# A Nanobody on the Basic, Aromatic Face of a ParB C-Terminal Domain

The target was a centromere-binding protein ParB C-terminal domain-containing protein from Actinomycetes. ParB proteins help bacteria segregate their DNA. The site posed a mixed chemical problem: positively charged side chains stood beside exposed aromatic rings on neighboring strands, with a small polar loop at the edge. A binder had to meet charge, flat greasy surface and exposed backbone together.

The structures here were computed, and so were the verdicts on whether each change helped, hurt or left binding alone; nothing was measured.

Target sequence: MAYFRVRMTDGSVRTQKALRMRTDAHNLYLEDRTAGAWRPVLERSLHEVEQLQRRFTENNGNWVWGPEPLPAPSSGTEA

Starting nanobody: EVQLVESGGGLVQAGGSLRLSCVASGIDFESAQLAWYRQPPGNERDWVARIDDEEIRYADSVKGRFTVSRDNAKNTLYLQMNSLEPEDTATYYCWDYDNEIWGQGTLVTVSS

Here is the predicted structure of the unmutated complex.
């Protein structure tokens, strides 16, 4: 389980625990696995997302937010 | 509005104990990612401990002497400090990793 921090273009932030991140042509998805299927736990339009961060553990044990590049949209067509 | 308010600081003799509190408002406390930091006089802020709903971890310099706990009903994070040393003299701060907000701090002075 990873911690993601999503900053929107309006300056608001959301922190979400999720197993993975993916994108399609329109949206960012943070997803968990429920009953054998991937399901979004957070969904945001890509044009509203300014920054994505992931929580890391430093060598001394403290937590830090590190940058996570927004992935290129998937080449597959997903509804 | 997110706000963190520390309290419980004061003057204590070396070898003594003190408990600090951090009352949080405007956050989902049970899922919060929080830390204690301290800033010795004339120095930078140093990480002391961090906690979320799954784990707690301490800086090596305080491990075994300091204990973090929380009371979800009171939205309060605690730092129990035992076996205090003069080197523990600092302003102690609560930190919210999610919102990146500091409290105002509470001063702890450990006299020899």
């Amino acid at each position: 389980m990873a911690y993601f921090r999503v900053r929107m273009t309006d300056g608001s932030v959301r922190t979400q625990k999720a197993l993975r991140m993916r994108t399609d042509a329109h949206n960012l998805y943070l997803e968990d696995r429920t009953a054998g299927a991937w399901r979004p736990v957070l969904e945001r339009s890509l044009h509203e997302v300014e920054q994505l961060q992931r929580r890391f553990t430093e060598n001394n044990g403290n937590w830090v937010w590190g940058p996570e590049p927004l992935p290129a949209p998937s080449s597959g067509t997903e509804a | 509005e997110v706000q963190l308010v520390e309290s419980g600081g004061g003057l204590v003799q070396a070898g003594g104990s003190l408990r600090l509190s951090c009352v949080a408002s405007g956050i989902d406390f049970e899922s919060a990612q929080l830390a204690w930091y301290r800033q010795p006089p004339g120095n930078e802020r140093d990480w002391v401990a961090r906690i979320d709903d799954e784990e707690i971890r301490y800086a090596d310099s305080v491990k075994g002497r300091f204990t973090v706990s929380r009371d979800n009903a009171k939205n309060t994070l605690y730092l129990q400090m035992n076996s205090l040393e003069p080197e523990d003299t600092a302003t102690y701060y609560c930190w919210d990793y999610d919102n990146e907000i500091w409290g105002q701090g509470t001063l702890v002075t450990v006299s020899s």

Numbering ran sequentially along each chain and did not follow an antibody scheme.

On the target, Arg5, Arg14, Lys17 and Arg55 supplied positive charge, Tyr3, Trp63 and Trp65 supplied aromatic surface, and Asn60, Gly61 and Asn62 formed the polar edge. In the starting nanobody, CDR1 placed Gln33 against the target's Tyr3 and Trp63. CDR2 brought Arg50, Arg57 and the acids Asp52, Asp53, Glu54 and Glu55. CDR3 brought Tyr97, Asp98 and Glu100, while framework residues Tyr37 and Trp47 met the polar edge.

## 1. Trial 1: S31R/D98Q

The first trial changed Ser31 in CDR1 to arginine and Asp98 in CDR3 to glutamine. Predicted affinity rose, and the double change became the current lead.

Neither Ser31 nor Arg31 held a steady contact. At 98, the binder's backbone kept its hydrogen bond to the target's Arg5, and the side chain still bonded to and packed against the target's Thr15. Gln98 added a hydrogen bond to Thr15's backbone, perhaps because its side chain is longer. Elsewhere, binder Gln33 gained a bond to Thr15 and Tyr97 gained packing on Trp65, while Asp52 lost its bond to Tyr3. Since the changes came together, neither could be credited alone.

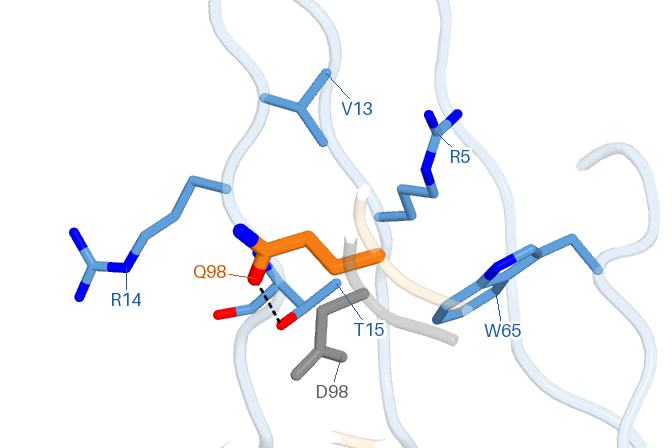
Close-up of D98Q, with the old side chain in gray, the new one in orange and the target's Arg5, Val13, Arg14, Thr15 and Trp65 in blue. Here and below, any dashes link polar atoms that lie close in one sampled model; the text counts only contacts that most of the models share.

## 2. Trial 2: R50I

Arg50, in CDR2, was changed to isoleucine. The variant was a far poorer predicted binder, so the current lead stayed.

Arg50's side chain had hydrogen bonded to the backbone of the target's Gly61 and packed against its Trp63. The model gave no dependable placement for Ile50, so its contacts could not be read. A bulky greasy side chain probably suited this polar backbone poorly.

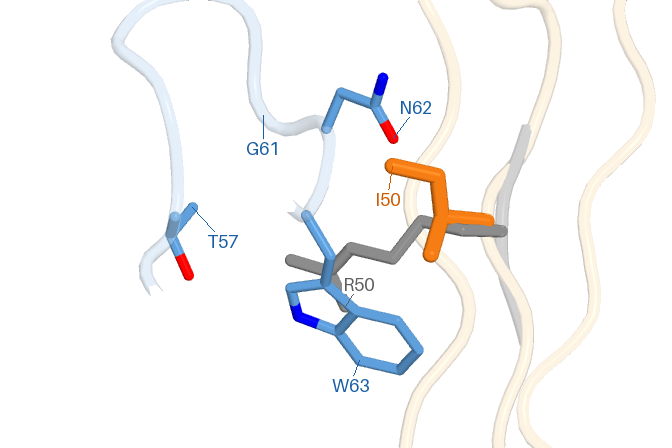
Close-up of R50I, laid onto the earlier design's pose, with the target's Thr57, Gly61, Asn62 and Trp63.

## 3. Trial 3: E54K/Y97R

Two changes were made: Glu54 in CDR2 to lysine, and Tyr97 in CDR3 to arginine. Predicted affinity fell sharply, and the lead was kept.

Glu54 had formed a salt bridge with the target's Lys17. Tyr97 had packed on Trp63 and Trp65, bonded to Asn62, and made a backbone hydrogen bond to Trp65. The new contacts were unresolved. Both changes added positive charge near a basic surface, a likely source of repulsion, but the trial could not divide the blame.

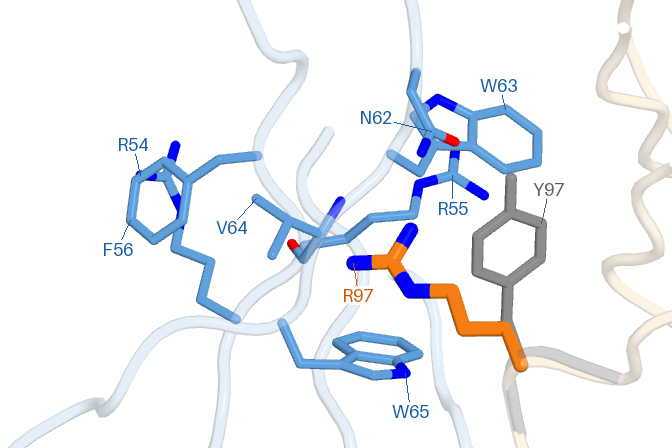
Close-up of Y97R, laid onto the earlier design's pose, with the target's Arg54, Arg55, Phe56, Asn62, Trp63, Val64 and Trp65.

## 4. Trial 4: Y97L

This trial changed Tyr97 alone, to leucine. It made a much poorer predicted binder, and the lead did not move.

Leu97 still packed on the target's Trp63 and Trp65, added packing on Arg55, and preserved the backbone bond to Trp65. What vanished at this position was the hydrogen bond to the target's Asn62, which leucine's side chain cannot make. That loss, together with the missing aromatic ring, may explain the fall. Binder Gln33 also lost its bond to Thr15 and Arg57 its packing on Gly61, although Asp52 regained a bond to Tyr3.

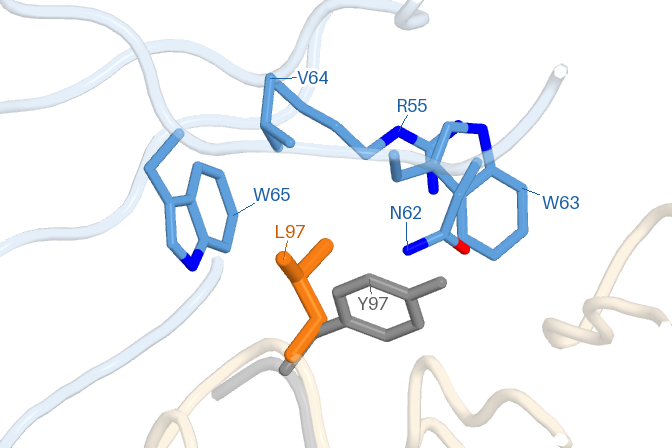
Close-up of Y97L, with the target's Arg55, Asn62, Trp63, Val64 and Trp65.

## 5. Trial 5: Q33W

Gln33, in CDR1, became tryptophan. Predicted affinity dropped by a large margin; the previous lead remained in place.

Gln33 had packed on the target's Tyr3, Trp63 and Trp65 and hydrogen bonded to Thr15 and Arg55. Trp33 packed on all five but made neither hydrogen bond. Nearby, binder Asp52 lost its salt bridge with Arg55, Glu55 its packing on Trp63, and Arg57 its packing on Gly61. The larger ring may have crowded these neighbors.

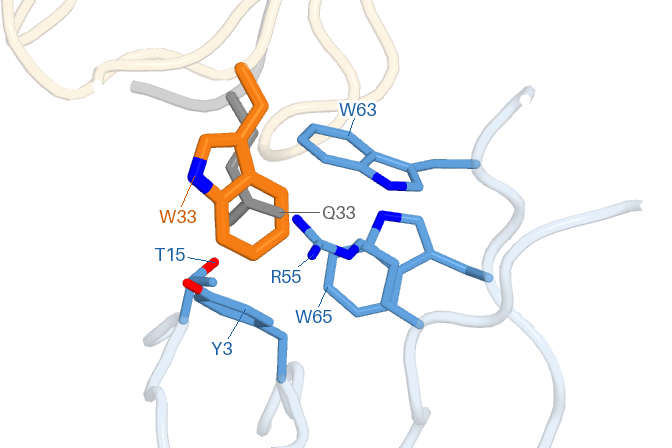
Close-up of Q33W, with the target's Tyr3, Thr15, Arg55, Trp63 and Trp65.

## 6. Trial 6: R57K

Arg57, in CDR2, was changed to lysine. Predicted affinity was essentially unchanged, and the existing lead was retained.

Arg57 had packed against the target's Gly61, and Lys57 did the same. Both side chains are long and positively charged, which plausibly made the swap neutral.

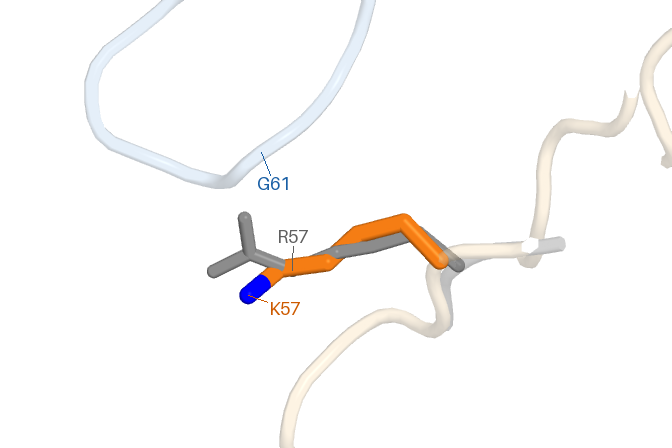
Close-up of R57K, with the target's Gly61.

## 7. Trial 7: N99R

Asn99, in CDR3, was replaced by arginine. The result was a poorer predicted binder, and the lead carried on unchanged.

Asn99 had only grazed the target's Arg5 and Val13; Arg99 held no lasting contact. Other binder residues lost contacts: Gln33 its bond to Thr15, Tyr97 its packing on Trp65, and Gln98 its bond to Thr15's backbone. Placing another positive charge near Arg5 probably caused some repulsion.

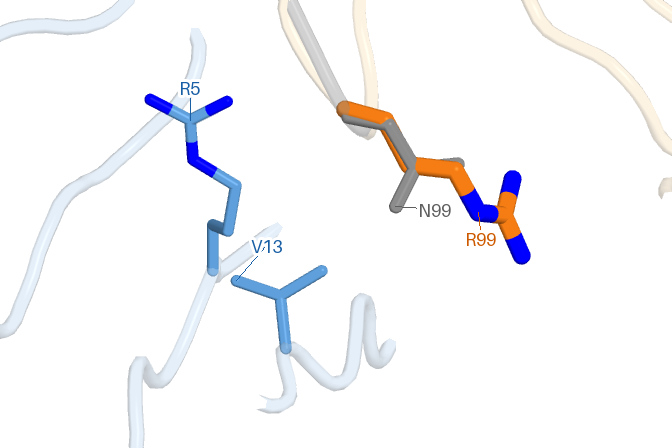
Close-up of N99R, with the target's Arg5 and Val13.

## 8. Trial 8: E100Y

Here Glu100, in CDR3, became tyrosine. Predicted affinity fell heavily, so the lead was left as it was.

Glu100 had packed on the target's Arg5 and formed a salt bridge with it. No trustworthy pose emerged for Tyr100. Tyrosine is normally uncharged and could not replace that salt bridge, a reasonable explanation for the fall.

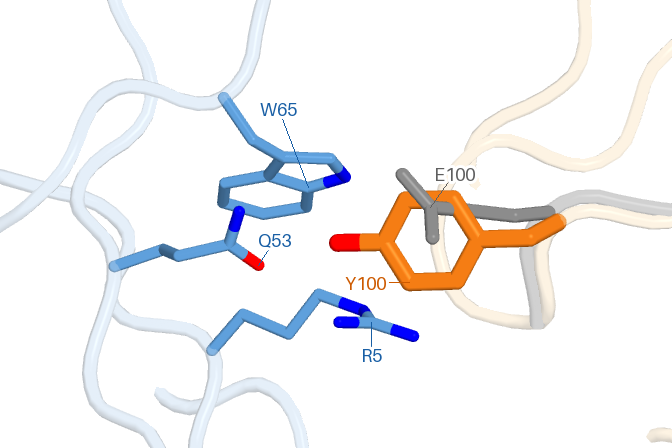
Close-up of E100Y, laid onto the earlier design's pose, with the target's Arg5, Gln53 and Trp65.

## 9. Trial 9: R50F

Position 50 was changed again, this time from arginine to phenylalanine. The variant was a far poorer predicted binder and was not carried forward.

The contacts at stake were Arg50's hydrogen bond to the backbone of the target's Gly61 and its packing on Trp63. Phe50's own contacts remained uncertain. An aromatic ring might seem suited to Trp63, but its greasy bulk was probably a poor match for the polar backbone nearby.

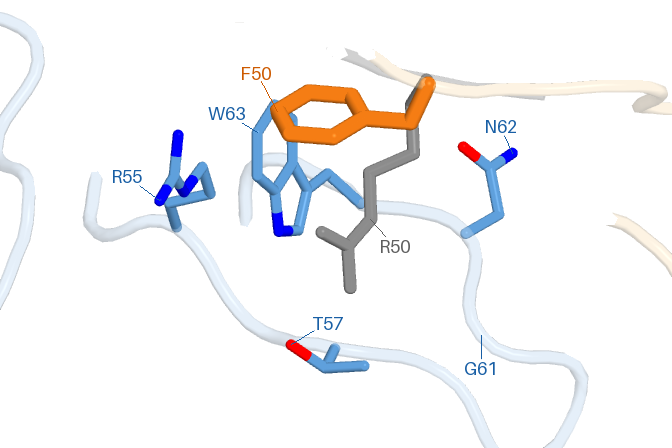
Close-up of R50F, laid onto the earlier design's pose, with the target's Arg55, Thr57, Gly61, Asn62 and Trp63.

## 10. Trial 10: Q33Y/D52E

Gln33 was changed to tyrosine and Asp52, in CDR2, to glutamate. Together they brought a steep fall in predicted affinity, and the lead held.

Gln33 had combined packing on the target's aromatic residues with bonds to Thr15 and Arg55. Asp52 had formed a salt bridge with Arg55 and packed on Trp63. The prediction did not settle the new contacts. Glutamate keeps the negative charge, so charge loss was not the explanation; added size at both positions may have been.

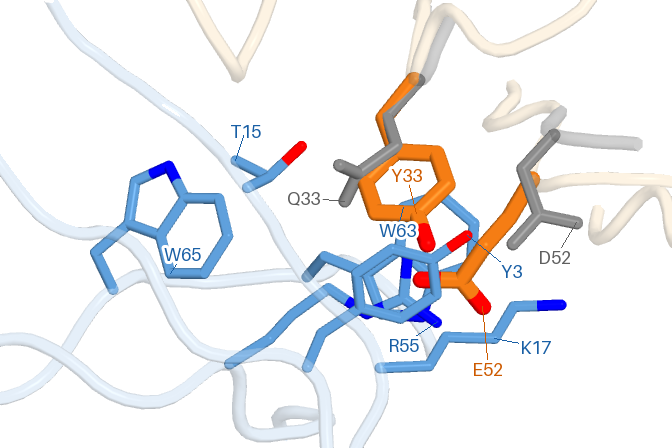
Close-up of Q33Y and D52E, laid onto the earlier design's pose, with the target's Tyr3, Thr15, Lys17, Arg55, Trp63 and Trp65.

## 11. Trial 11: Q33A/R50T

This pair shortened two side chains: Gln33 to alanine and Arg50 to threonine. It was a much poorer predicted binder, and the lead survived.

Alanine's side chain cannot make the hydrogen bonds that Gln33 had made to the target's Thr15 and Arg55, a likely contributor to the fall. Arg50's contacts with Gly61 and Trp63 were also at stake, but without a reliable pose the two effects could not be separated.

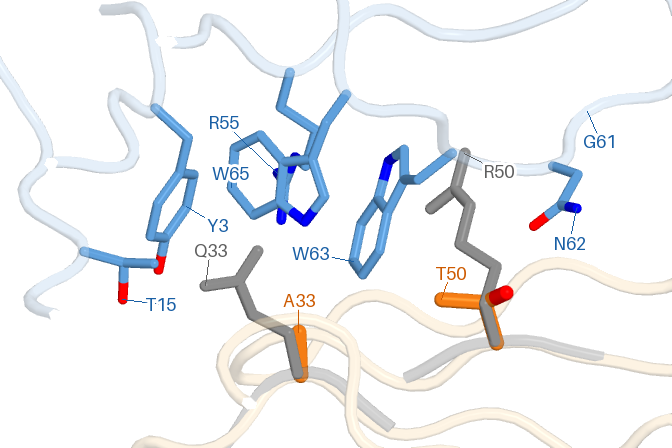
Close-up of Q33A and R50T, laid onto the earlier design's pose, with the target's Tyr3, Thr15, Arg55, Gly61, Asn62, Trp63 and Trp65.

## 12. Trial 12: R50K

Arg50 was changed to lysine. Predicted affinity declined, though less severely than with isoleucine or phenylalanine, and the lead was not replaced.

Lys50 kept both the hydrogen bond to the backbone of the target's Gly61 and the packing on Trp63. It also kept the positive charge, so the direct contacts did not explain the decline. Binder Gln33 lost packing on Trp63, and Tyr97 lost packing on Trp65; these losses may have contributed.

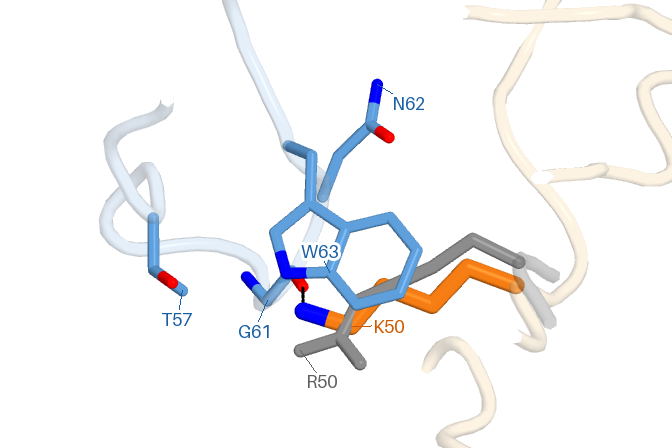
Close-up of R50K, with the target's Thr57, Gly61, Asn62 and Trp63.

## 13. Trial 13: D52N/E54S

Two CDR2 acids were changed: Asp52 to asparagine and Glu54 to serine. Predicted affinity fell far, leaving the lead in place.

Asp52 had formed a salt bridge with the target's Arg55 and packed on Trp63, while Glu54 had paired with Lys17. The replacements had no clear pose, but neither carries the negative charge those salt bridges need. That probably mattered, though the share of each change stayed unknown.

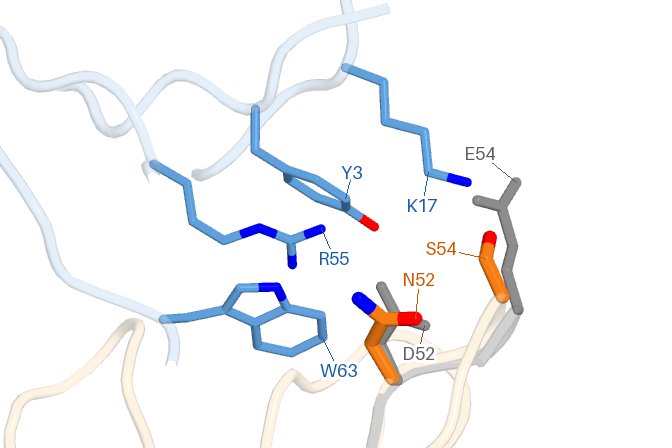
Close-up of D52N and E54S, laid onto the earlier design's pose, with the target's Tyr3, Lys17, Arg55 and Trp63.

## 14. Trial 14: Q98E

Gln98, introduced in the first trial, was changed to glutamate. This was a better predicted binder, and it became the current lead.

Glu98 preserved the backbone hydrogen bond to the target's Arg5 and the side chain's bonds to and packing on Thr15. It also packed on Arg14. A negative charge close to Arg5 and Arg14 was probably favorable. This was a single change, so the gain over glutamine belonged to position 98.

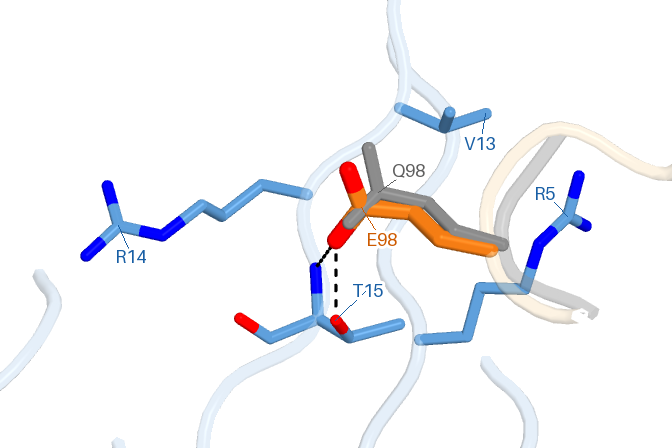
Close-up of Q98E, with the target's Arg5, Val13, Arg14 and Thr15.

## 15. Trial 15: R50L

In the new lead, Arg50 was changed to leucine. Predicted affinity fell steeply, and the change was dropped.

Leu50 held no steady contact with the target, and the whole binding pose shifted. Binder Gln33 lost its bond to Thr15, Asp53 its salt bridge with Lys17, and Glu98 its packing on Arg14. As with isoleucine and phenylalanine, greasy bulk probably fitted this polar spot badly.

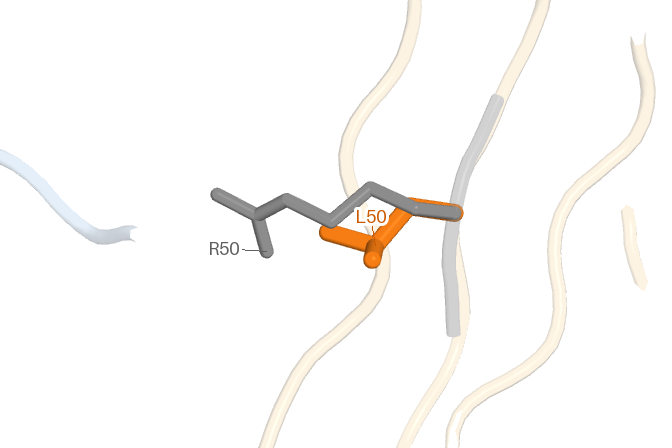
Close-up of R50L, with the old binder laid onto the new pose and no target residue close enough to be drawn.

## 16. Trial 16: Y97I/N99Q

Tyr97 was changed to isoleucine and Asn99 to glutamine. The pair was a far poorer predicted binder, so the lead remained.

Tyr97 had hydrogen bonded to the target's Asn62 and packed on both tryptophans; Asn99 had made only slight contact with Arg5 and Val13. The variant's contacts were not reliably resolved. Isoleucine lacks tyrosine's ring and hydroxyl, a plausible cause, but glutamine's part could not be isolated.

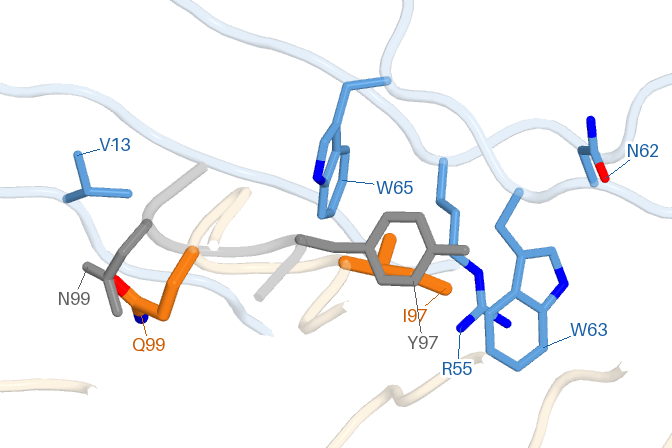
Close-up of Y97I and N99Q, with the target's Val13, Arg55, Asn62, Trp63 and Trp65.

## 17. Trial 17: R50G

Arg50 was changed to glycine, which has no side chain beyond hydrogen. Predicted affinity held about level, and the lead was kept.

Gly50 made only faint contact with the target's Trp63 and lost the bond to Gly61's backbone. Binder Arg57 moved its packing from Gly61 to Trp63, and Gln33 lost its bond to Thr15. Glycine removed the arginine's contacts without adding greasy bulk, which may be why it was tolerated.

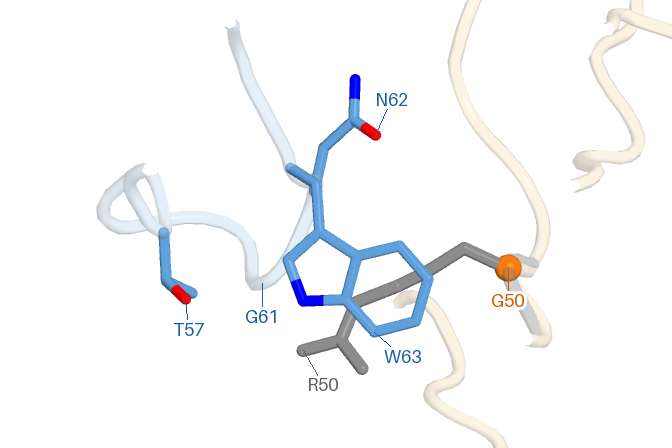
Close-up of R50G, with the target's Thr57, Gly61, Asn62 and Trp63.

## The design that led at the end

The best predicted binder was the design from trial 14. It differed from the starting nanobody by S31R and D98E, the latter reached through glutamine.

Final nanobody: EVQLVESGGGLVQAGGSLRLSCVASGIDFERAQLAWYRQPPGNERDWVARIDDEEIRYADSVKGRFTVSRDNAKNTLYLQMNSLEPEDTATYYCWDYENEIWGQGTLVTVSS

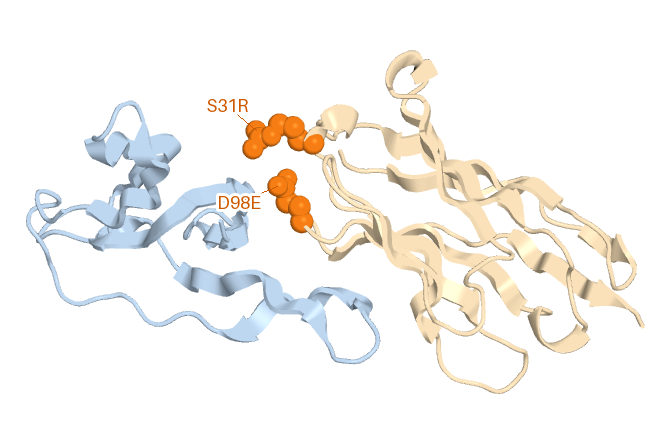
The whole final complex, with the target in pale blue, the binder in pale orange and the side chains that differ from the start as orange spheres.

## What this target wants from a binder

The predictions favor negative charge where CDR3 meets the target's Arg5 and Arg14. Glutamate at 98 beat glutamine, and Glu100 far outperformed tyrosine. Glutamate and aspartate at 98 were never compared directly. Arginine at 99 was unfavorable; glutamine there was tested only beside another change.

Position 97 favors tyrosine, which joins aromatic packing on Trp63 and Trp65 to a hydrogen bond with Asn62. Leucine alone was much poorer, and arginine and isoleucine failed in pairs.

Position 33 favors glutamine, which is able to pack and hydrogen bond at once. Tryptophan alone was much poorer; tyrosine and alanine also failed, but only in combinations.

In CDR2, keeping Asp52 and Glu54 opposite Arg55 and Lys17 looks prudent, though both were changed only in pairs. Position 57 accepts arginine or lysine. At position 50, avoid bulky greasy side chains. Arginine and glycine were predicted to be about equal, so arginine's contacts there appear dispensable; lysine was poorer, and threonine was never tested alone.

Arg31 made no steady contact and sat near the target's like-charged Arg14, so its value remains unproven.